Our target was bis(5'-nucleosyl)-tetraphosphatase [asymmetrical], an enzyme that cleaves dinucleoside tetraphosphates. The site lay on its C-terminal helix and a neighboring helix, along with nearby strands and loops.

Here is the target: MDKSCGVVLFNSGKVLLLRHSSISSRGGGHWDFPKGHIDDGETEIQTALRELVEETGIEQVKVVDGFRDTIIYTFSGGQEQIGKEVVFFLATTKESKVTLSHEHIDYSWLDFDSAFSRLTYDNARQVLRNAIEFYVNV

And here is the 64-residue minibinder we started from: LQEIEDTKATLRAMMRAHDRVEAEAPGLLESPEMKAVNKAFSDNVGLLVALDWLEDDMREAGGQ

Folding the sequences together gives this model.
Amino acid sequence: MDKSCGVVLFNSGKVLLLRHSSISSRGGGHWDFPKGHIDDGETEIQTALRELVEETGIEQVKVVDGFRDTIIYTFSGGQEQIGKEVVFFLATTKESKVTLSHEHIDYSWLDFDSAFSRLTYDNARQVLRNAIEFYVNV
Amino acid sequence: LQEIEDTKATLRAMMRAHDRVEAEAPGLLESPEMKAVNKAFSDNVGLLVALDWLEDDMREAGGQ
């Protein structure tokens, strides 16, 4: 099982999306939340926050207690199906400045309607819906 | 601090009503009226975020 952790990050009624520079056959340039692969010895939240800092430079965040959402899917690795798990947490920040890593070619702070349209994958849209619903009900 | 908490509770109640309308009337999100409502919803979430951070700042200034 391949595993990544990421953050749905809110600021001023907007959510942060990054444009990946991936050169995969599905086309580089997909839009998603900040995320990255879990390292040996890390917890899920440690991974999510480390990847956020590495990919964006954003350090000052408040994690919203109790939100944890998971995307599970398979993809082809040659002639095998490979399981993928992505765990998302929810956080807020007052920071808006983004310093991109080499792995990303663009970023955007988007209001929710725009973010739903910009996200490449339906499962990420469901994560965003879940995060918004959780935040407004806490 | 109480006024901030009261405002947050009112915003949440308004946003829960919006969320219930969306659940009970799927497809309305594409109308021009719903576009304006969805933008207002995003703005209200932004106010919640801002008030939450302001509340923390005020507690640090007055509570320690």
């Amino acid at each position: 099982m391949d595993k990544s952790c990421g953050v749905v990050l809110f600021n001023s009624g907007k959510v942060l999306l990054l444009r990946h520079s991936s050169i995969s056959s599905r086309g580089g340039g997909h839009w998603d939340f900040p995320k990255g692969h879990i390292d040996d010895g890390e917890t899920e939240i440690q991974t999510a926050l480390r990847e956020l800092v590495e990919e964006t430079g954003i350090e000052q965040v408040k994690v919203v207690d109790g939100f944890r959402d998971t995307i599970i899917y398979t993809f082809s690795g040659g002639q095998e199906q490979i399981g993928k798990e992505v765990v998302f947490f929810l956080a807020t920040t007052k920071e808006s400045k983004v310093t991109l890593s080499h792995e990303h070619i663009d970023y955007s702070w988007l209001d929710f309607d725009s973010a739903f349209s910009r996200l490449t994958y339906d499962n990420a849209r469901q994560v965003l819906r879940n995060a918004i619903e959780f935040y407004v009900n806490v | 601090l109480q006024e901030i908490e009261d405002t947050k509770a009112t915003l949440r109640a308004m946003m829960r009503a919006h969320d219930r309308v969306e659940a009970e009337a799927p497809g309305l999100l594409e109308s021009p009226e719903m576009k304006a409502v969805n933008k207002a919803f995003s703005d209200n979430v932004g106010l919640l975020v801002a008030l939450d951070w302001l509340e923390d700042d005020m507690r640090e200034a007055g509570g320690q």

All the structures and binding outcomes that follow were computed, and none was measured.

At the outset, the binder's first helix lay against target residues V136, N137 and V138. Its third helix set F41, V45 and L48 on a hydrophobic patch formed by the target's F112, I132 and Y135, while acidic side chains farther along met the target's K62 and K94.

The first variant, V49→K in the third helix, was predicted to bind more weakly than the starting design. Valine had rested against target T92 and Y135, and with lysine the binder could not be placed reliably. Burying a charge there was probably costly.

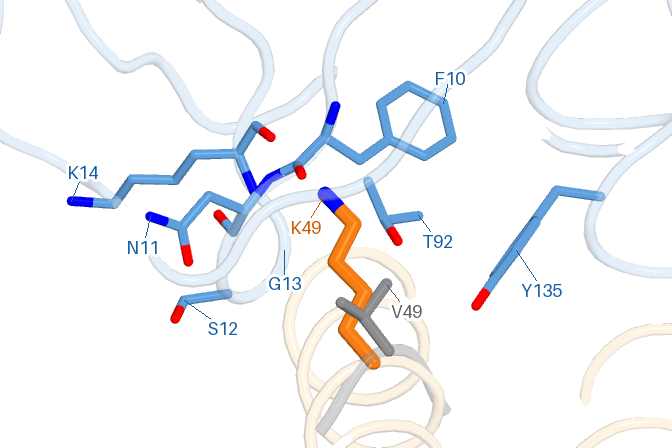
V49→K is laid onto the earlier pose near target S12, T92 and Y135, with the old side chain gray, the new one orange and target residues blue. Throughout, dashed lines are the polar contacts of just the one model drawn; the text goes by what most predictions agree on, which may be fewer bonds.

With E22→F and N38→M present, the binder's hold was expected to stay about the same. Position 22 gave up only a glancing touch on target R129, and methionine stayed against target D113 without asparagine's hydrogen bond. Neither substitution was kept.

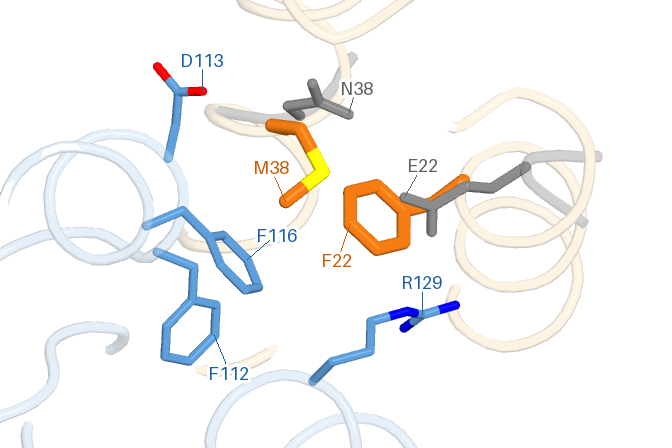
N38→M and E22→F appear with target F112, D113, F116 and R129.

Modeling suggested that with R16→Q, V45→M and V49→W, the binder roughly retained its affinity. Glutamine added a hydrogen bond to the backbone of target V136, methionine reached target G13, and tryptophan left target Y135 to spread over N11, S12 and T92 through K94. Broader contact brought no clear benefit, so the starting sequence remained the working design.

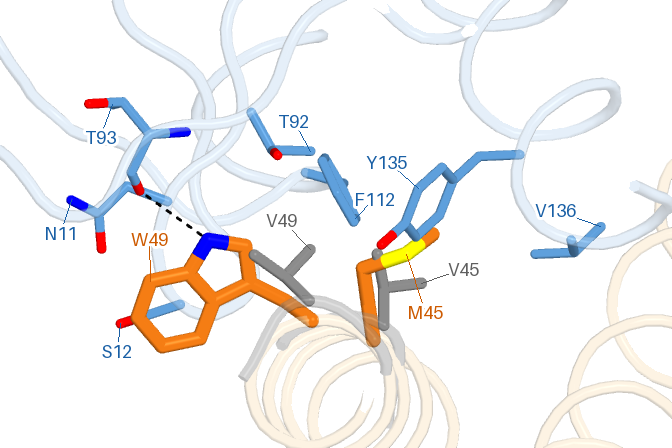
V49→W and V45→M are shown with target N11, S12, T92, T93, F112 and Y135.

Checked in silico, V49→Q with W53→Q looked like an upgrade. Unlike valine, Q49 could hydrogen-bond to the backbone of target S12 and T93. Meanwhile, Q53 surrendered tryptophan's extensive packing and merely grazed target K94. The new bonds plausibly outweighed that loss, though the substitutions came together and the first helix's contacts shifted too. Both entered the working design.

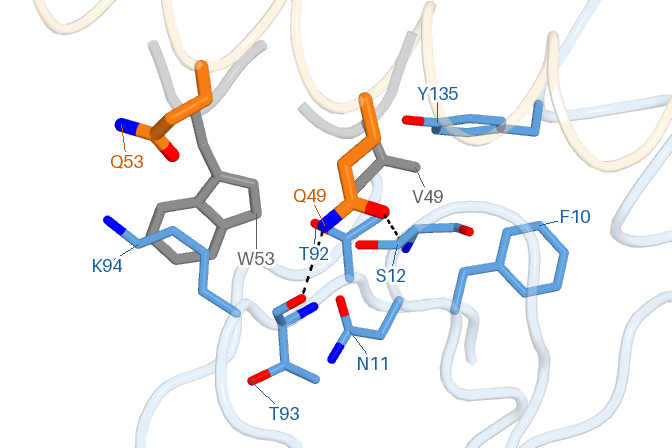
V49→Q and W53→Q are shown with target S12, T92, T93 and K94.

The M15→L variant was predicted to bind less well than this new working design. In the first helix, methionine had spanned target E133 and V136, whereas leucine touched only V136. The branched side chain may have lacked the reach, and methionine stayed.

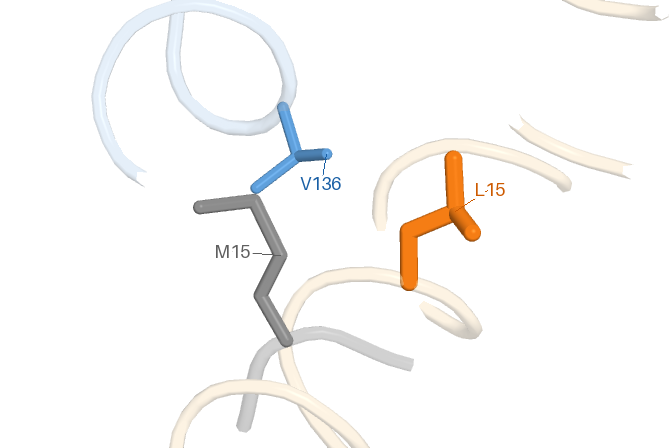
M15→L appears beside target V136, with the old binder laid onto the new pose.

With D6→E and A9→E in place, the binder's hold was expected to loosen sharply. Neither first-helix position had made lasting contact with the target, yet the variant had no dependable pose. The contacts did not explain this, and the pair was dropped.

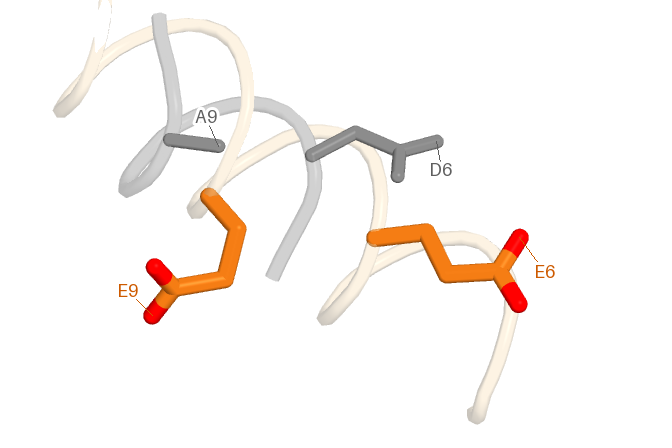
D6→E and A9→E are laid onto the earlier pose, with no target residue close enough to draw.

Modeling suggested that upon D52→R, the binder gained a great deal of affinity. Aspartate had formed a salt bridge from the third helix to target K62. Arginine instead lay against target Y135 and hydrogen-bonded to the backbone of Y135 and V138. The end of a helix exposes carbonyl oxygens, which likely suited a long, positively charged donor. R52 was carried forward.

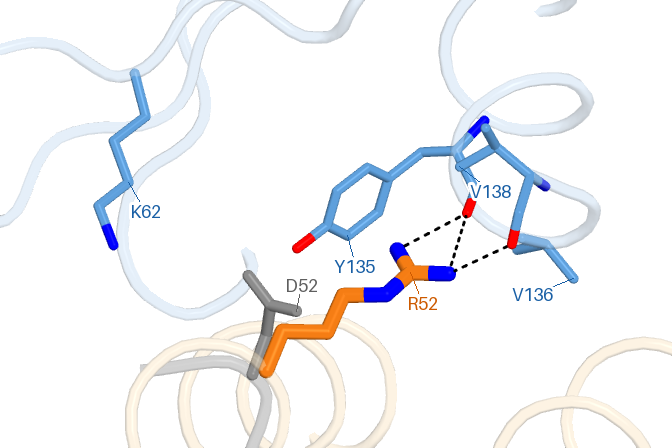
D52→R is shown with target K62, Y135, V136 and V138.

In silico, K35→R looked like a wash. Lysine had only brushed target D113, and arginine found no steady partner, so there was apparently little to gain or lose. The working design kept lysine.

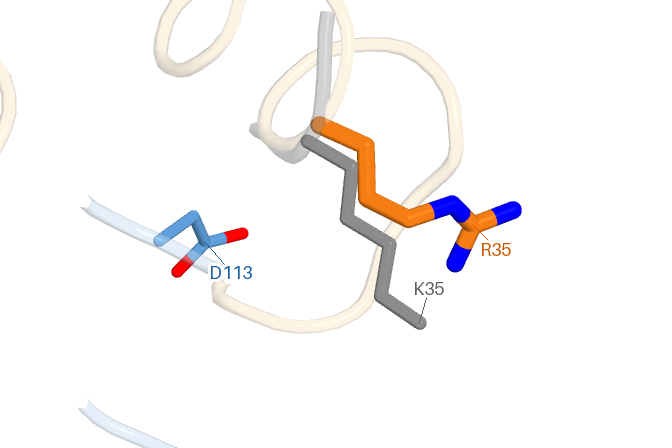
K35→R appears with target D113.

The variant combining L48→P, Q49→N and D56→L was predicted to bind far more weakly, and was discarded. The original residues had supplied packing on target Y135, bonds to the target's backbone and a salt bridge to its K62. No reliable pose remained. Proline could have disrupted the third helix, but the shorter amide or the lost charge might also have mattered.

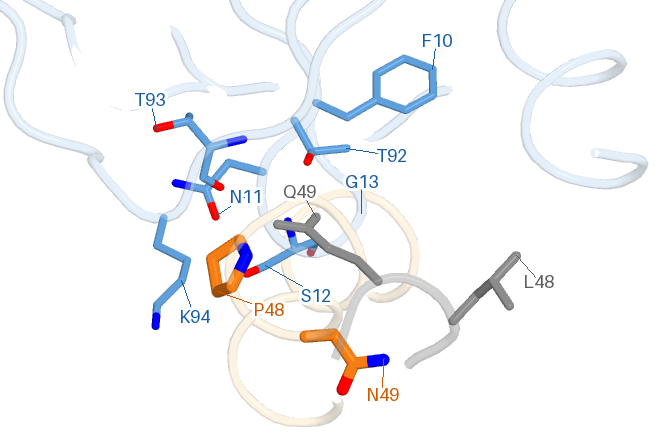
Q49→N and L48→P are laid onto the earlier pose near target S12, T92 and T93.

Given R12→L and Q49→I, the binder's grip was expected to slacken greatly. Arginine had hydrogen-bonded to target N137, and glutamine to target S12 and T93. Hydrocarbon side chains cannot make such bonds, which may be why no convincing pose emerged. Neither substitution was retained.

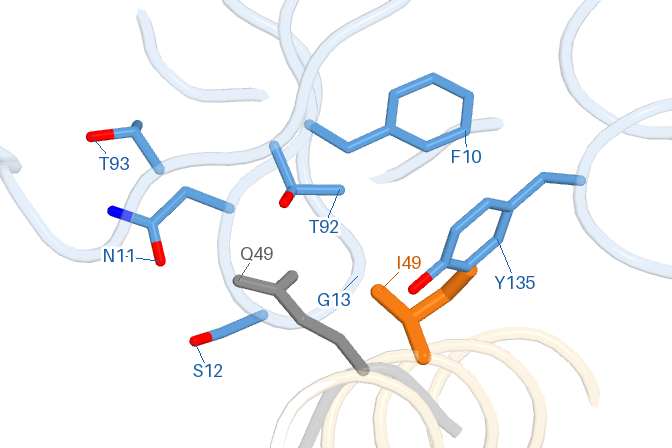
Q49→I is laid onto the earlier pose near target S12, T93 and Y135.

Modeling suggested that with N38→K, V45→F and R52→Y, the binder lost much of its affinity. Lysine gained a salt bridge to target D113, and phenylalanine touched more of the hydrophobic patch. Tyrosine stayed on target Y135 but lacked arginine's backbone bonds. That loss was a plausible cause, although crowding at position 45 could not be excluded. The working design stood.

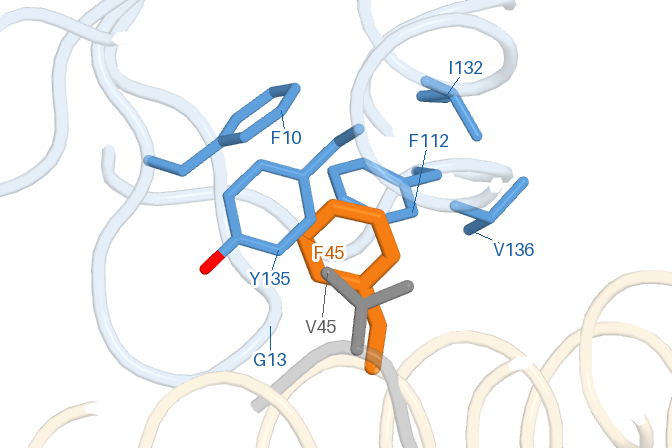
V45→F is shown among target F10, G13, F112, I132, Y135 and V136.

Checked computationally, N38→P with Q53→Y looked like a downgrade. Tyrosine exchanged glutamine's hydrogen bond to target K62 for wider packing and bonds to target T92 and T93. Proline still touched target D113, but may have strained the third helix enough to outweigh any gain. Both were set aside.

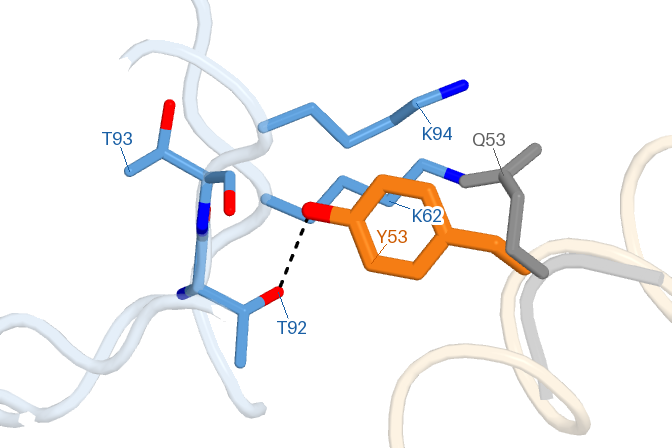
Q53→Y appears with target K62, T92, T93 and K94.

The variant carrying S42→Y, R52→F and Q53→W was predicted to show much weaker binding. Tyrosine traded serine's bond to the backbone of target F112 for bonds to D113, and tryptophan lay across target K62, T93 and K94. Phenylalanine touched the target's C-terminal end but could not hydrogen-bond there. This again pointed to R52 without isolating it, and nothing was kept.

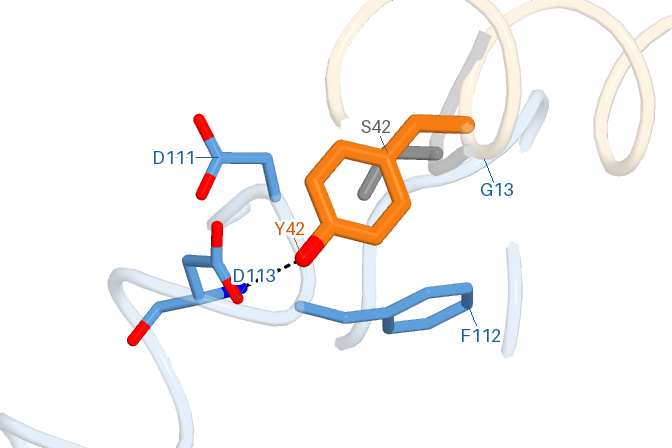
S42→Y is shown with target G13, D111, F112 and D113.

Provided L1→M, Q53→D and R59→E were present, the binder's hold was expected to tighten. Aspartate turned a hydrogen bond with target K62 into a salt bridge and also leaned on target K94. An acid near these lysines seemed the likeliest explanation, since positions 1 and 59 made no steady contact before or after, though they could have helped indirectly. All three joined the working design.

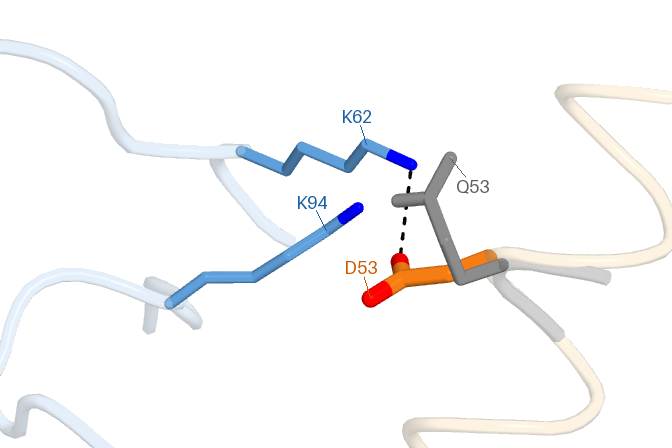
Q53→D appears with target K62 and K94.

Modeling suggested that upon Q49→M, the binder lost affinity. Methionine nestled against target F10, N11, S12, T92 and Y135, but forfeited the bonds to the backbone of S12 and T93. As a lone substitution of similar size, it implied that glutamine's polar tip was worth more than extra packing. Glutamine stayed.

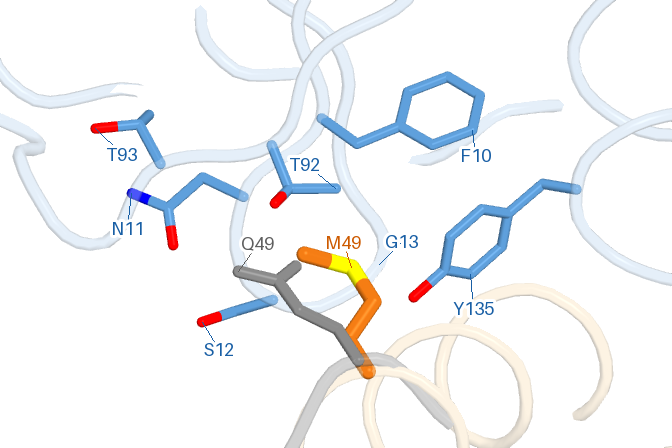
Q49→M is shown with target F10, N11, S12, T92, T93 and Y135.

In silico, M15→Y, N38→R and Q49→L together looked like a large downgrade. Tyrosine preserved methionine's contacts, but arginine lost touch with target D113, and leucine settled against target F10, G13 and Y135 without glutamine's bonds. Either loss could have contributed, and the variant was dropped.

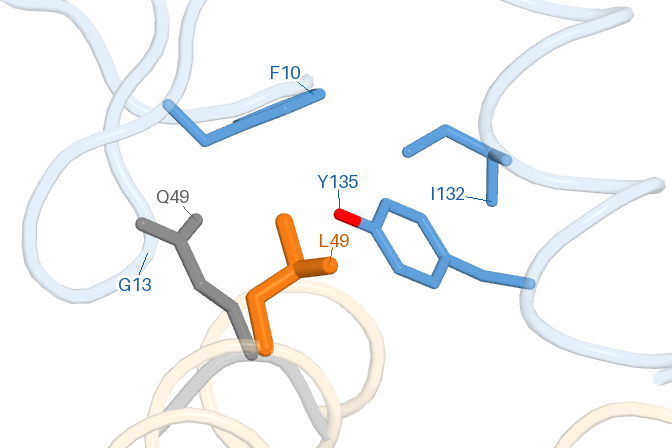
Q49→L appears with target F10, G13, I132 and Y135, with the old binder laid onto the new pose.

The variant with N38→H and S42→H was predicted to bind more weakly than the working design. H38 gained a hydrogen bond to target D113, while H42 lost serine's bond to the backbone of target F112, and binder R12 lost its bond to target N137. A small hydroxyl perhaps fitted position 42 better, and neither histidine was adopted.

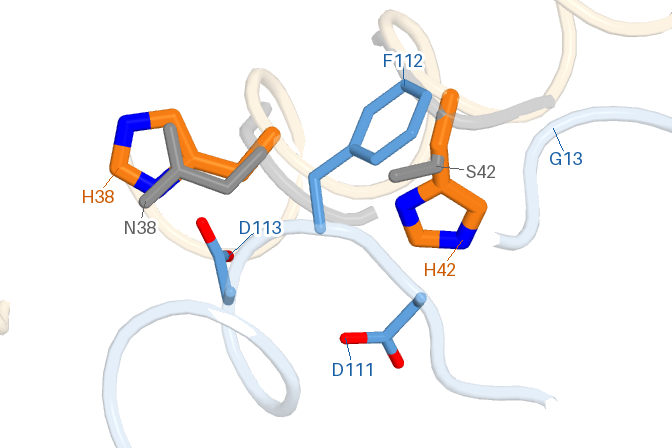
S42→H and N38→H are shown with target G13, D111, F112 and D113.

The best design overall therefore carried L1→M, V49→Q, D52→R, W53→D and R59→E, and was predicted to bind far better than the start, with a confidently modeled interface.

Here is its sequence: MQEIEDTKATLRAMMRAHDRVEAEAPGLLESPEMKAVNKAFSDNVGLLQALRDLEDDMEEAGGQ

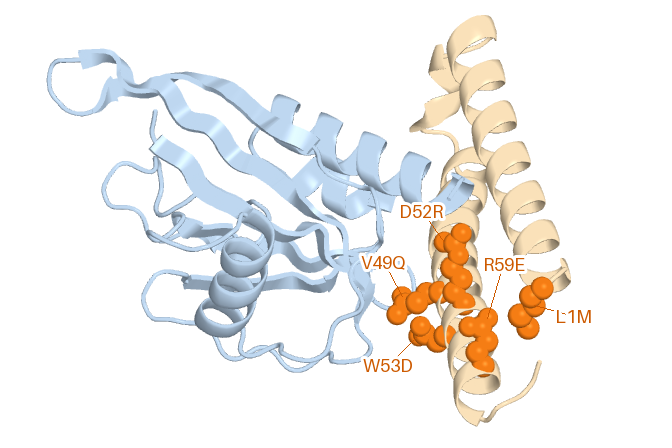
The final complex is shown with the target pale blue, the binder pale orange and the side chains that differ from the start as orange spheres.

So what did this target want from a binder? The predictions favored a hydrophobic center bordered by side chains that hydrogen-bond to the target's backbone. The clearest cases were arginine at binder position 52, reaching the target's C-terminal end, and glutamine at 49, bridging target S12 and T93. With less direct support, they favored serine at 42 and acids at 53 and 56 facing target K62. In the center, binder F41, V45 and L48 covered target F112, I132 and Y135, while methionine at binder position 15 was preferred to leucine against target E133 and V136.

The predictions disfavored lysine at 49, or trading its glutamine for a hydrophobic residue. Aromatics at 52 and prolines in the third helix also fared poorly, though always alongside other substitutions. And bulkier side chains that simply touched more of the target repeatedly failed to improve predicted binding, especially in variants that gave up hydrogen bonds to its backbone.